# Mutating an antibody Fv against YgiN

The target was the bacterial quinol monooxygenase YgiN: MIKVIAKSFPKEGKVENILELSKELVKETLKENGCIKYEMYQDIKDPNVLIMIEEWETIEDLNSHMASEHFKRIVPKIGEYREKDSEISVCKKLI

The starting Fv, numbered sequentially along each chain, was: VH: QVQLQQSGPELVRPGVSVKISCKGSGYTFKDYYMHWVKQSHAESLEWIGVIDPEYLTINYNQKFKDKATMTVDISSSTAYLELARLTSEDSAIYYCARSLNWIFPLDYWGQGTLVTVSS VL: DIVMTQTPKFLLVSAGDKVTITCKASQSMNNLYTWYQQKPGQSPKLLIYYIFVQYTGVPDRFTGSGYGTDFTFTISTVQAEDLAVYFCQQTSESGTTFGGGTKVEIK

Predicted complex (target, then binder):
Amino acid sequence: MIKVIAKSFPKEGKVENILELSKELVKETLKENGCIKYEMYQDIKDPNVLIMIEEWETIEDLNSHMASEHFKRIVPKIGEYREKDSEISVCKKLI
Amino acid sequence: QVQLQQSGPELVRPGVSVKISCKGSGYTFKDYYMHWVKQSHAESLEWIGVIDPEYLTINYNQKFKDKATMTVDISSSTAYLELARLTSEDSAIYYCARSLNWIFPLDYWGQGTLVTVSS
Amino acid sequence: DIVMTQTPKFLLVSAGDKVTITCKASQSMNNLYTWYQQKPGQSPKLLIYYIFVQYTGVPDRFTGSGYGTDFTFTISTVQAEDLAVYFCQQTSESGTTFGGGTKVEIK
């Protein structure tokens, strides 16, 4: 099992733009084989910090997700609303 | 089988430009980012930049933005690197390499193109 | 800009030795760290990505670990064919940076 924690940093006033695009991304991603979890969260203390929490059965499933039509179409559009680079951790499950 | 085939060696004079090609085969060219990497010495790799062939978005290493121009021709599955106003400091091996996206590593590399700028 | 400091620059070892190579990033951005092998006269080849994931066909003796700004590449029992220059790479959305390389020679 692979866990991905992706933190993103919207431009001032652009959280809702990212959320709108993310709704379609989440909907299509949850249909993928090997997608266990794909959920977006907002930091309680800092509303300009969004966190995607993902779980994949295998690394190959994660790689297939990144090759998907919905990822390639939607993720660059989300990128236009970020003020700086996302912080991404790809993790293996230990326990 | 994925293959990136680069154009042959270039021996050029200072002040001219050179254009290097990288032809991708064995995969859908537009679905992968293409990177260019400079190797001046056996222990020196420098990232030049990346181009997304599908959406034509480009990101240059700031060090190379006035030196390098990256383009693609999807119909021929070929990426190009043009190096302008060459000096001896531009003598190096130049690699193309692909990645699925910015998160994924450079999984296939071309064979390299040697550029020699004579003094 | 992120600076990748790779150490050591050079290792001369015997077959069967353990090789350890370290990269340090000037700041912590993510865990998108990669290791490449470049044998003499060849292009770089992908070995390890996401700090610890072995690329397809990579022998088990090649491993990666690390966290924060410090990342380690290990060859558990080096073999003669492992003579190469090894590079680390850090990737971010805006760009990527390579370490300075480590030449591994087998006596």
């Amino acid at each position: 099992m692979i866990k991905v924690i992706a933190k993103s940093f919207p431009k001032e006033g652009k959280v809702e733009n990212i959320l709108e695009l993310s709704k379609e991304l989440v909907k299509e991603t949850l249909k993928e084989n090997g997608c266990i979890k794909y959920e977006m969260y907002q930091d309680i203390k800092d509303p300009n910090v969004l966190i995607m929490i993902e779980e994949w059965e295998t690394i190959e499933d994660l790689n297939s997700h990144m090759a998907s039509e919905h990822f390639k179409r939607i993720v660059p559009k989300i990128g236009e609303y970020r003020e700086k680079d996302s912080e991404i951790s790809v993790c293996k499950k230990l326990i | 089988q994925v293959q990136l085939q680069q154009s042959g060696p270039e021996l050029v004079r200072p002040g001219v430009s050179v254009k290097i090609s990288c032809k991708g085969s064995g995969y859908t060219f537009k679905d992968y980012y293409m990177h260019w990497v400079k190797q001046s010495h056996a222990e020196s790799l420098e990232w030049i930049g990346v181009i997304d062939p599908e959406y034509l978005t480009i990101n240059y290493n700031q060090k190379f933005k006035d030196k390098a121009t990256m383009t693609v021709d999807i119909s021929s599955s070929t990426a190009y690197l043009e190096l302008a106003r060459l000096t001896s400091e531009d003598s190096a091996i130049y690699y193309c390499a692909r990645s699925l996206n910015w998160i994924f590593p450079l999984d296939y590399w071309g064979q390299g193109t040697l550029v020699t700028v004579s003094s | 800009d992120i600076v990748m400091t790779q150490t050591p620059k050079f290792l001369l070892v015997s077959a069967g030795d353990k090789v350890t190579i370290t990269c340090k990033a000037s700041q912590s951005m993510n865990n998108l760290y990669t290791w490449y092998q470049q044998k003499p006269g060849q292009s770089p080849k992908l070995l390890i990505y996401y700090i610890f994931v072995q690329y397809t066909g990579v022998p088990d003796r090649f491993t990666g670990s690390g966290y924060g700004t410090d990342f380690t590449f290990t060859i558990s029992t080096v073999q003669a064919e492992d003579l190469a220059v090894y590079f680390c790479q850090q990737t971010s959305e805006s760009g990527t940076t390579f370490g300075g390389g480590t030449k591994v020679e087998i006596k």

No binding measurements enter this account, and every structure and outcome is a computed prediction.

## The CDR-L3 loop and the heavy-chain rim

In the first trial, where VH D31Y, VL L32I and VL S94D were made, predicted affinity fell steeply. No reliable complex could be modelled. Previously, VH D31 had made a backbone hydrogen bond to target K72, VL L32 had rested against target I88, and VL S94 had hydrogen-bonded to target D85. An aspartate beside D85 may have been repelled, but the three mutations could not be judged separately.

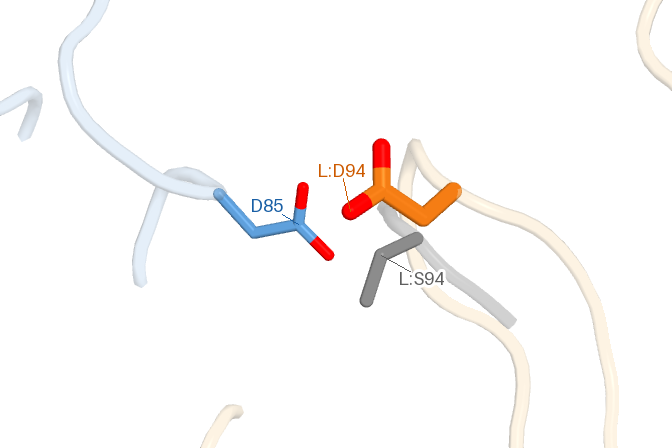
VL S94D beside target D85, with the old side chain gray, the new one orange and target residues blue. Dashes in these pictures mark polar contacts in a single prediction; the text goes by what most predictions agree on, which may be fewer bonds.

Upon VL S92A, E93D and S94A, the complex was predicted to form less readily than with the starting design. The alanines gave up the serines' side-chain hydrogen bonds to target D85, although the backbone bond from position 94 survived. VL D93 kept the salt bridge to target R82, and VH D52 and E54 gained bridges to target K72. Losing the hydroxyls around D85 plausibly outweighed those gains.

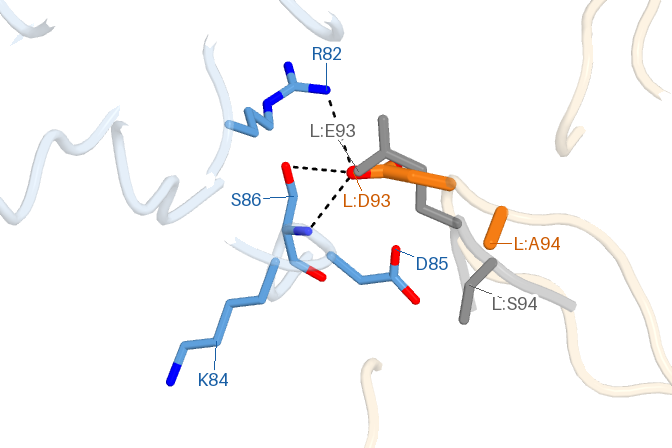
VL E93D and S94A with target R82, K84, D85 and S86.

The starting design was next altered by VH Y33D alone. Its modelled grip stayed about the same, and the mutation was not kept. Neither residue made a lasting contact with the target, so in this background there was little to win or lose.

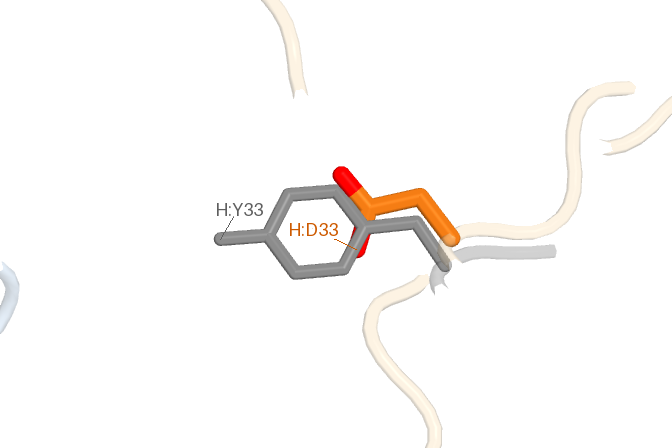
VH Y33D, with no target residue near enough to draw.

## CDR-H2, CDR-H3 and the light-chain partners

Honestly, the VH E54K, N101S and F104Y mutant looked like a wash in the predictions. VH position 54 had no steady partner with either charge. VH S101 touched target M66 as the asparagine had, while VH Y104 kept the contact with target N63 and also reached M66. The starting design stayed in place.

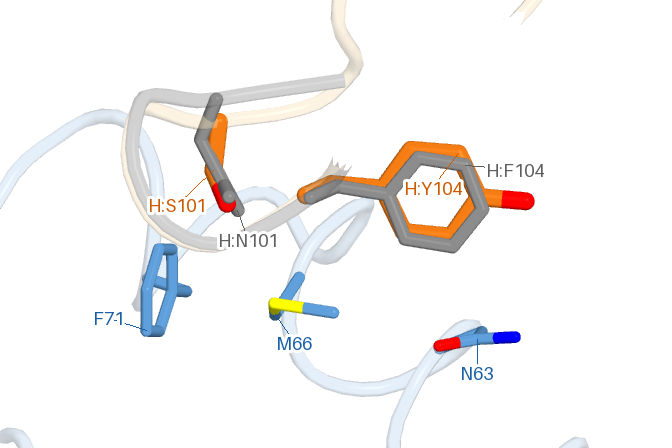
VH F104Y and N101S with target N63, M66 and F71.

Where VH Y55F, VH F104L and VL N30S were made, predicted affinity climbed, and this became the working design. VH F55 surrendered the tyrosine's hydrogen bond to the backbone of target K72 but spread across target E69, K72 and R73. VH L104 leaned on target M66 instead of N63. VL N30 had merely lain against target E87 and I88, whereas the shorter serine hydrogen-bonded to the backbone of target S86 and I88.

VH Y33 also came into contact with target K72, and VH D52 formed a salt bridge to it. Any of these changes could have contributed.

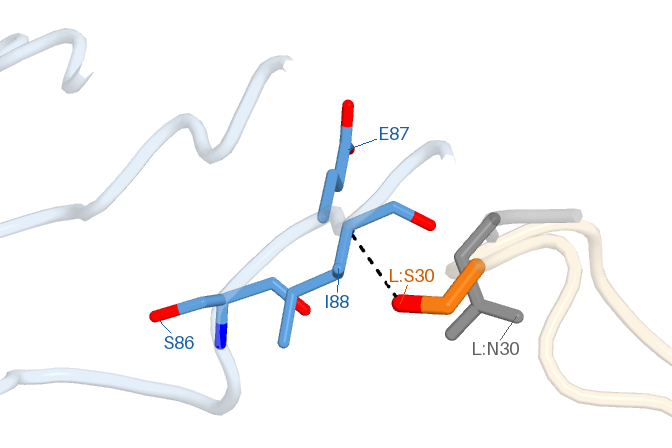
VL N30S with target S86, E87 and I88.

Upon VH Y33D, VL S92R and VL E93D, the modelled complex formed more readily, and all three joined the working design. VH D33 turned the tyrosine's packing against target K72 into a salt bridge, while VH D52 and E54 lost theirs. VL R92 replaced a hydrogen bond to target D85 with a salt bridge, and VL D93 retained the links to target R82 and S86. VH W102 and I103 also reached target V75 and F71, respectively.

Better charge pairing was a likely explanation, though no single mutation could be credited. VH D33 had found no partner in the starting design, a reminder that contacts depend on their surroundings.

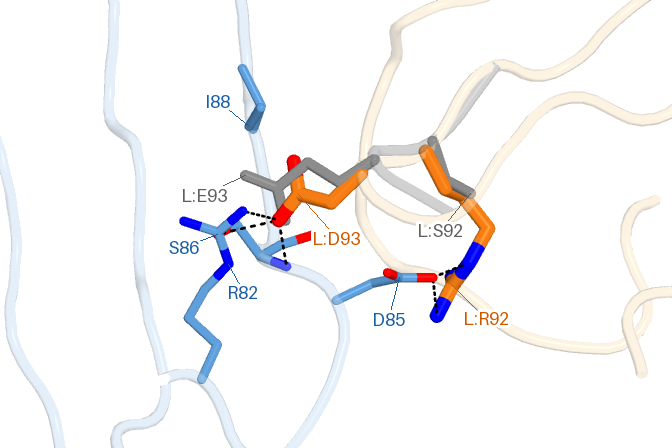
VL E93D and S92R with target R82, D85, S86 and I88.

The working design was then altered by VH L100Y. Its predicted grip was thereby loosened. Like the leucine, the tyrosine touched target A67 and made a backbone hydrogen bond to target K72, so the contacts did not explain the loss.

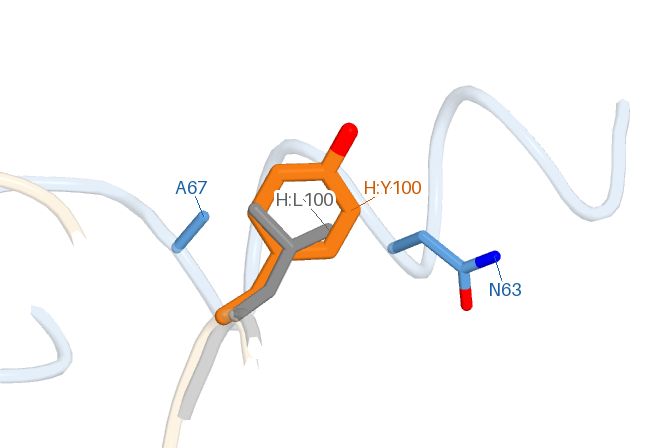
VH L100Y with target N63 and A67.

## Along the target strand and neighbouring helix

The mutant carrying VH Y32M, VL S30N and VL N31W looked like a big step backward in the model. VH Y32 had only grazed target K72, and the methionine found no steady partner. Restoring asparagine at VL 30 removed the hydrogen bonds to the backbone of target S86 and I88. VL W31 kept its backbone pairing with target I88 but lost the contact with S89 and the hydrogen bond to V90, and VL L32 came away from I88. This suggested that the strand edge suited small polar side chains, which can reach exposed backbone groups.

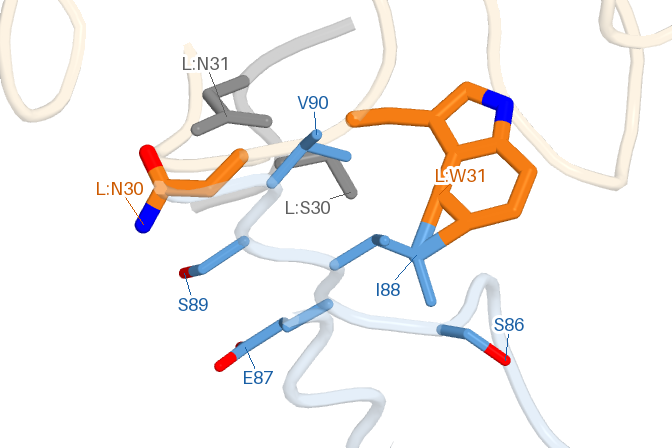
VL N31W and S30N with the target stretch from S86 to V90.

Where VL Y50H was made, predicted affinity dropped sharply, leaving no trustworthy model of the complex. The tyrosine had covered target I59, L62 and V90 and hydrogen-bonded to target N63. The smaller, more polar histidine was probably a poor match for that greasy patch between helix and strand.

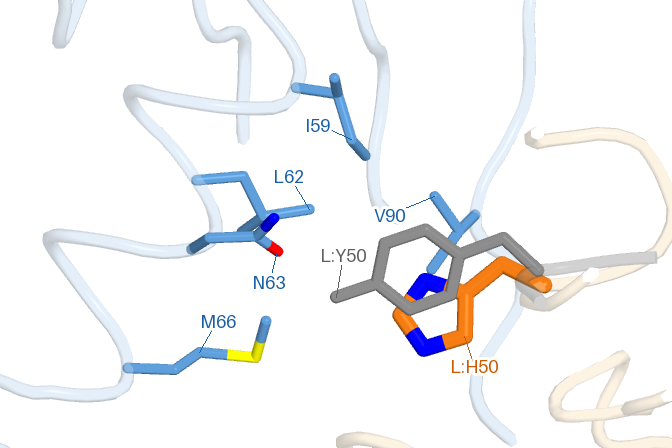
VL Y50H with target I59, L62, N63, M66 and V90.

Upon VH T57A, L100D and N101G, the complex was expected to form less readily. VH A57 lost the threonine's contact with target P76, while VH D100 kept the leucine's contacts. VH G101 only brushed target M66 and K72, without the asparagine's hydrogen bond to the M66 backbone. VH W102 and I103 also let go of target V75 and F71, hinting that CDR-H3 sat less snugly.

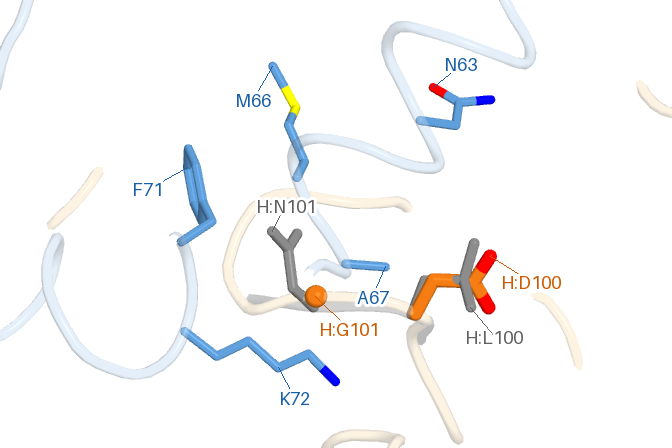
VH L100D and N101G with target N63, M66, A67, F71 and K72.

## CDR-L1 and CDR-L2

The working design was altered by VL L32Y, and its computed grip weakened. The ring still touched target I88, but VL S30 lost its hydrogen bonds to the backbone of target S86 and I88, and VL Y49 left target I59. The extra bulk may have nudged these neighbours out of position.

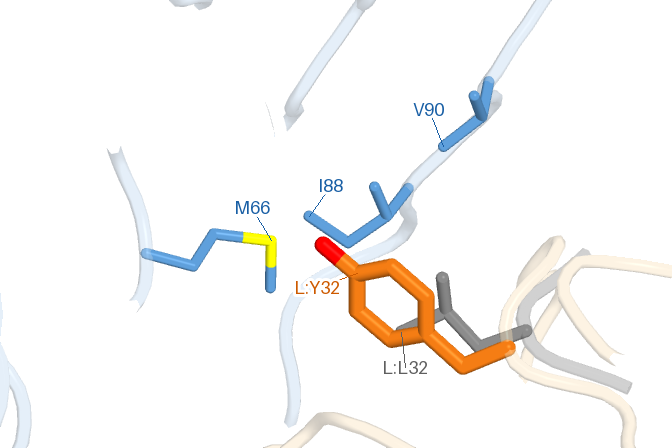
VL L32Y with target M66, I88 and V90.

Honestly, the VL F52A mutant was predicted to be neither better nor worse, and it was not carried forward. Removing the ring cost the contact with target K92. VL S30 also lost its bond to target S86, while VL N31 gained packing against target V90. The phenylalanine appeared dispensable.

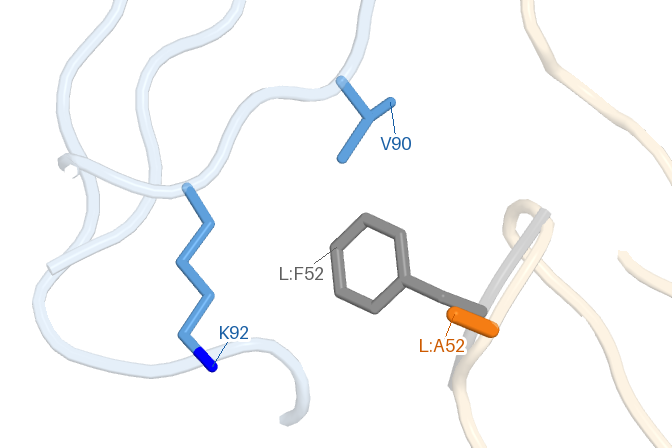
VL F52A with target V90 and K92.

Where VL L32R was made, modelled affinity plunged. Arginine still lay against target I88, and VL S30 again lost its bond to target S86. That bond had also vanished with VL F52A at little cost, so it was unlikely to be the whole story. A charge pressed against the hydrophobic I88 was the more plausible penalty.

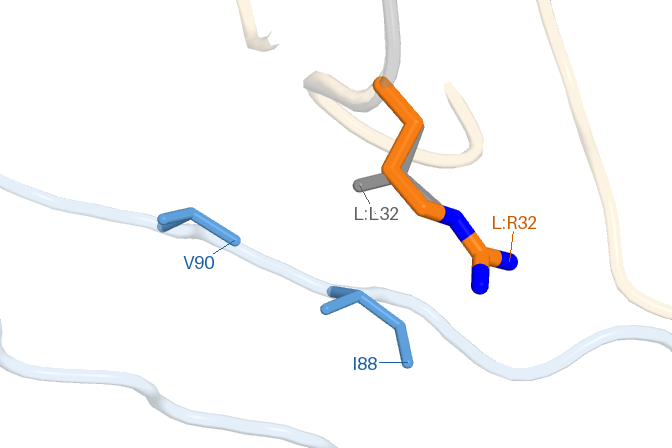
VL L32R with target I88 and V90.

## Around target N63, M66 and R82

Upon VH L100F, VL Y49R and VL D93N, the complex was predicted to form far less readily. No dependable binding arrangement emerged. VH L100 had contacted target A67 and K72, the framework residue VL Y49 had touched target I59 and hydrogen-bonded to N63, and VL D93 had bridged to target R82. A bulkier ring, a charge beside I59 and the loss of that bridge were all possible causes.

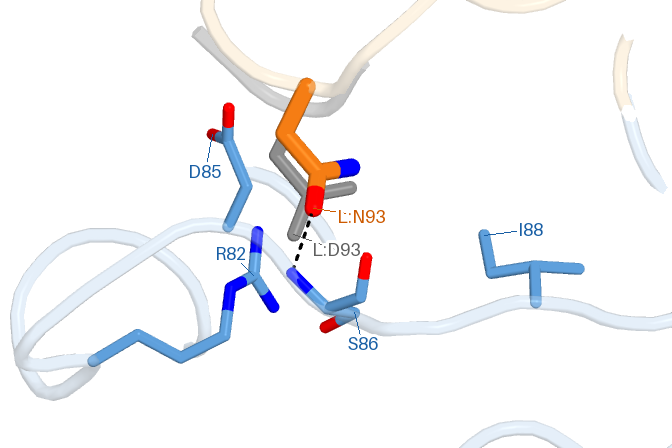
VL D93N with target R82, D85, S86 and I88.

The binder was altered by VH N101S alone. Its predicted grip was thereby tightened, and this became the working design. Serine preserved the hydrogen bond to the backbone of target M66 and added packing against target A67. It may have fitted closer to the helix while keeping a polar group that glycine lacked. The same mutation had been part of a neutral trial earlier, with different companions and a different background.

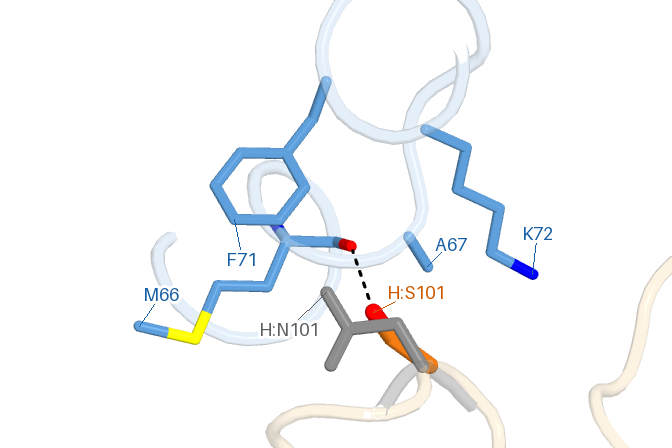
VH N101S with target M66, A67, F71 and K72.

The VL Y50R mutant looked like a major step backward in the predictions. Arginine still reached target I59, L62 and V90 and hydrogen-bonded to N63, but VH T57 and W102 lost touch with target P76 and V75, and VL S30 lost its bond to target S86. As with histidine, the likely problem was replacing a broad, largely nonpolar ring on a hydrophobic patch.

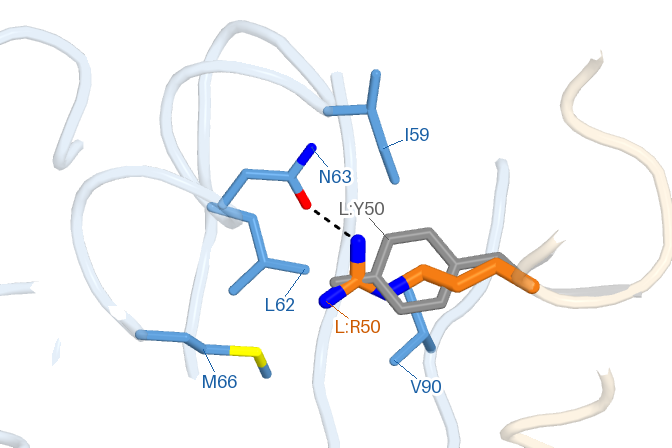
VL Y50R with target I59, L62, N63, M66 and V90.

## The whole interface

The best design overall carried VH Y33D, Y55F, N101S and F104L with VL N30S, S92R and E93D. It was predicted to be far better than the start, with a confidently modelled interface.

Its sequence was: VH: QVQLQQSGPELVRPGVSVKISCKGSGYTFKDYDMHWVKQSHAESLEWIGVIDPEFLTINYNQKFKDKATMTVDISSSTAYLELARLTSEDSAIYYCARSLSWILPLDYWGQGTLVTVSS VL: DIVMTQTPKFLLVSAGDKVTITCKASQSMSNLYTWYQQKPGQSPKLLIYYIFVQYTGVPDRFTGSGYGTDFTFTISTVQAEDLAVYFCQQTRDSGTTFGGGTKVEIK

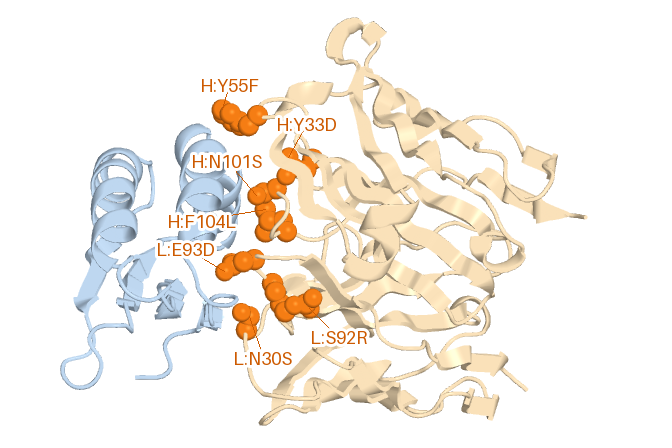
The final complex, with the target pale blue, the binder pale orange and side chains that differ from the start as orange spheres.

The predictions favored nonpolar cover for the target's hydrophobic surface. The clearest cases were tyrosine at VL 50, over target I59, L62 and V90, and leucine at VL 32, against target I88. On the helical face, they favored leucine at VH 100 and a small, polar serine at VH 101, beside target M66 and A67. VH F55, W102, I103 and L104 and VL Y49 extended that cover, though none was tested alone.

Evidence for the polar contacts came from combined mutations. The favored designs placed small hydrogen-bonding residues, VL S30 and N31, along the target backbone from S86 to V90. They also matched charges, pairing VH D33 with target K72, VL D93 with target R82, and VL R92 with target D85, which also accepted a hydrogen bond from VL S94.

The predictions argued against arginine at VL 32 or 50, histidine at VL 50, and tyrosine at VL 32 or VH 100. More tentatively, they disfavored bulk at VL 31 and an acid at VL 94. VL 52 could be trimmed to alanine at little predicted cost.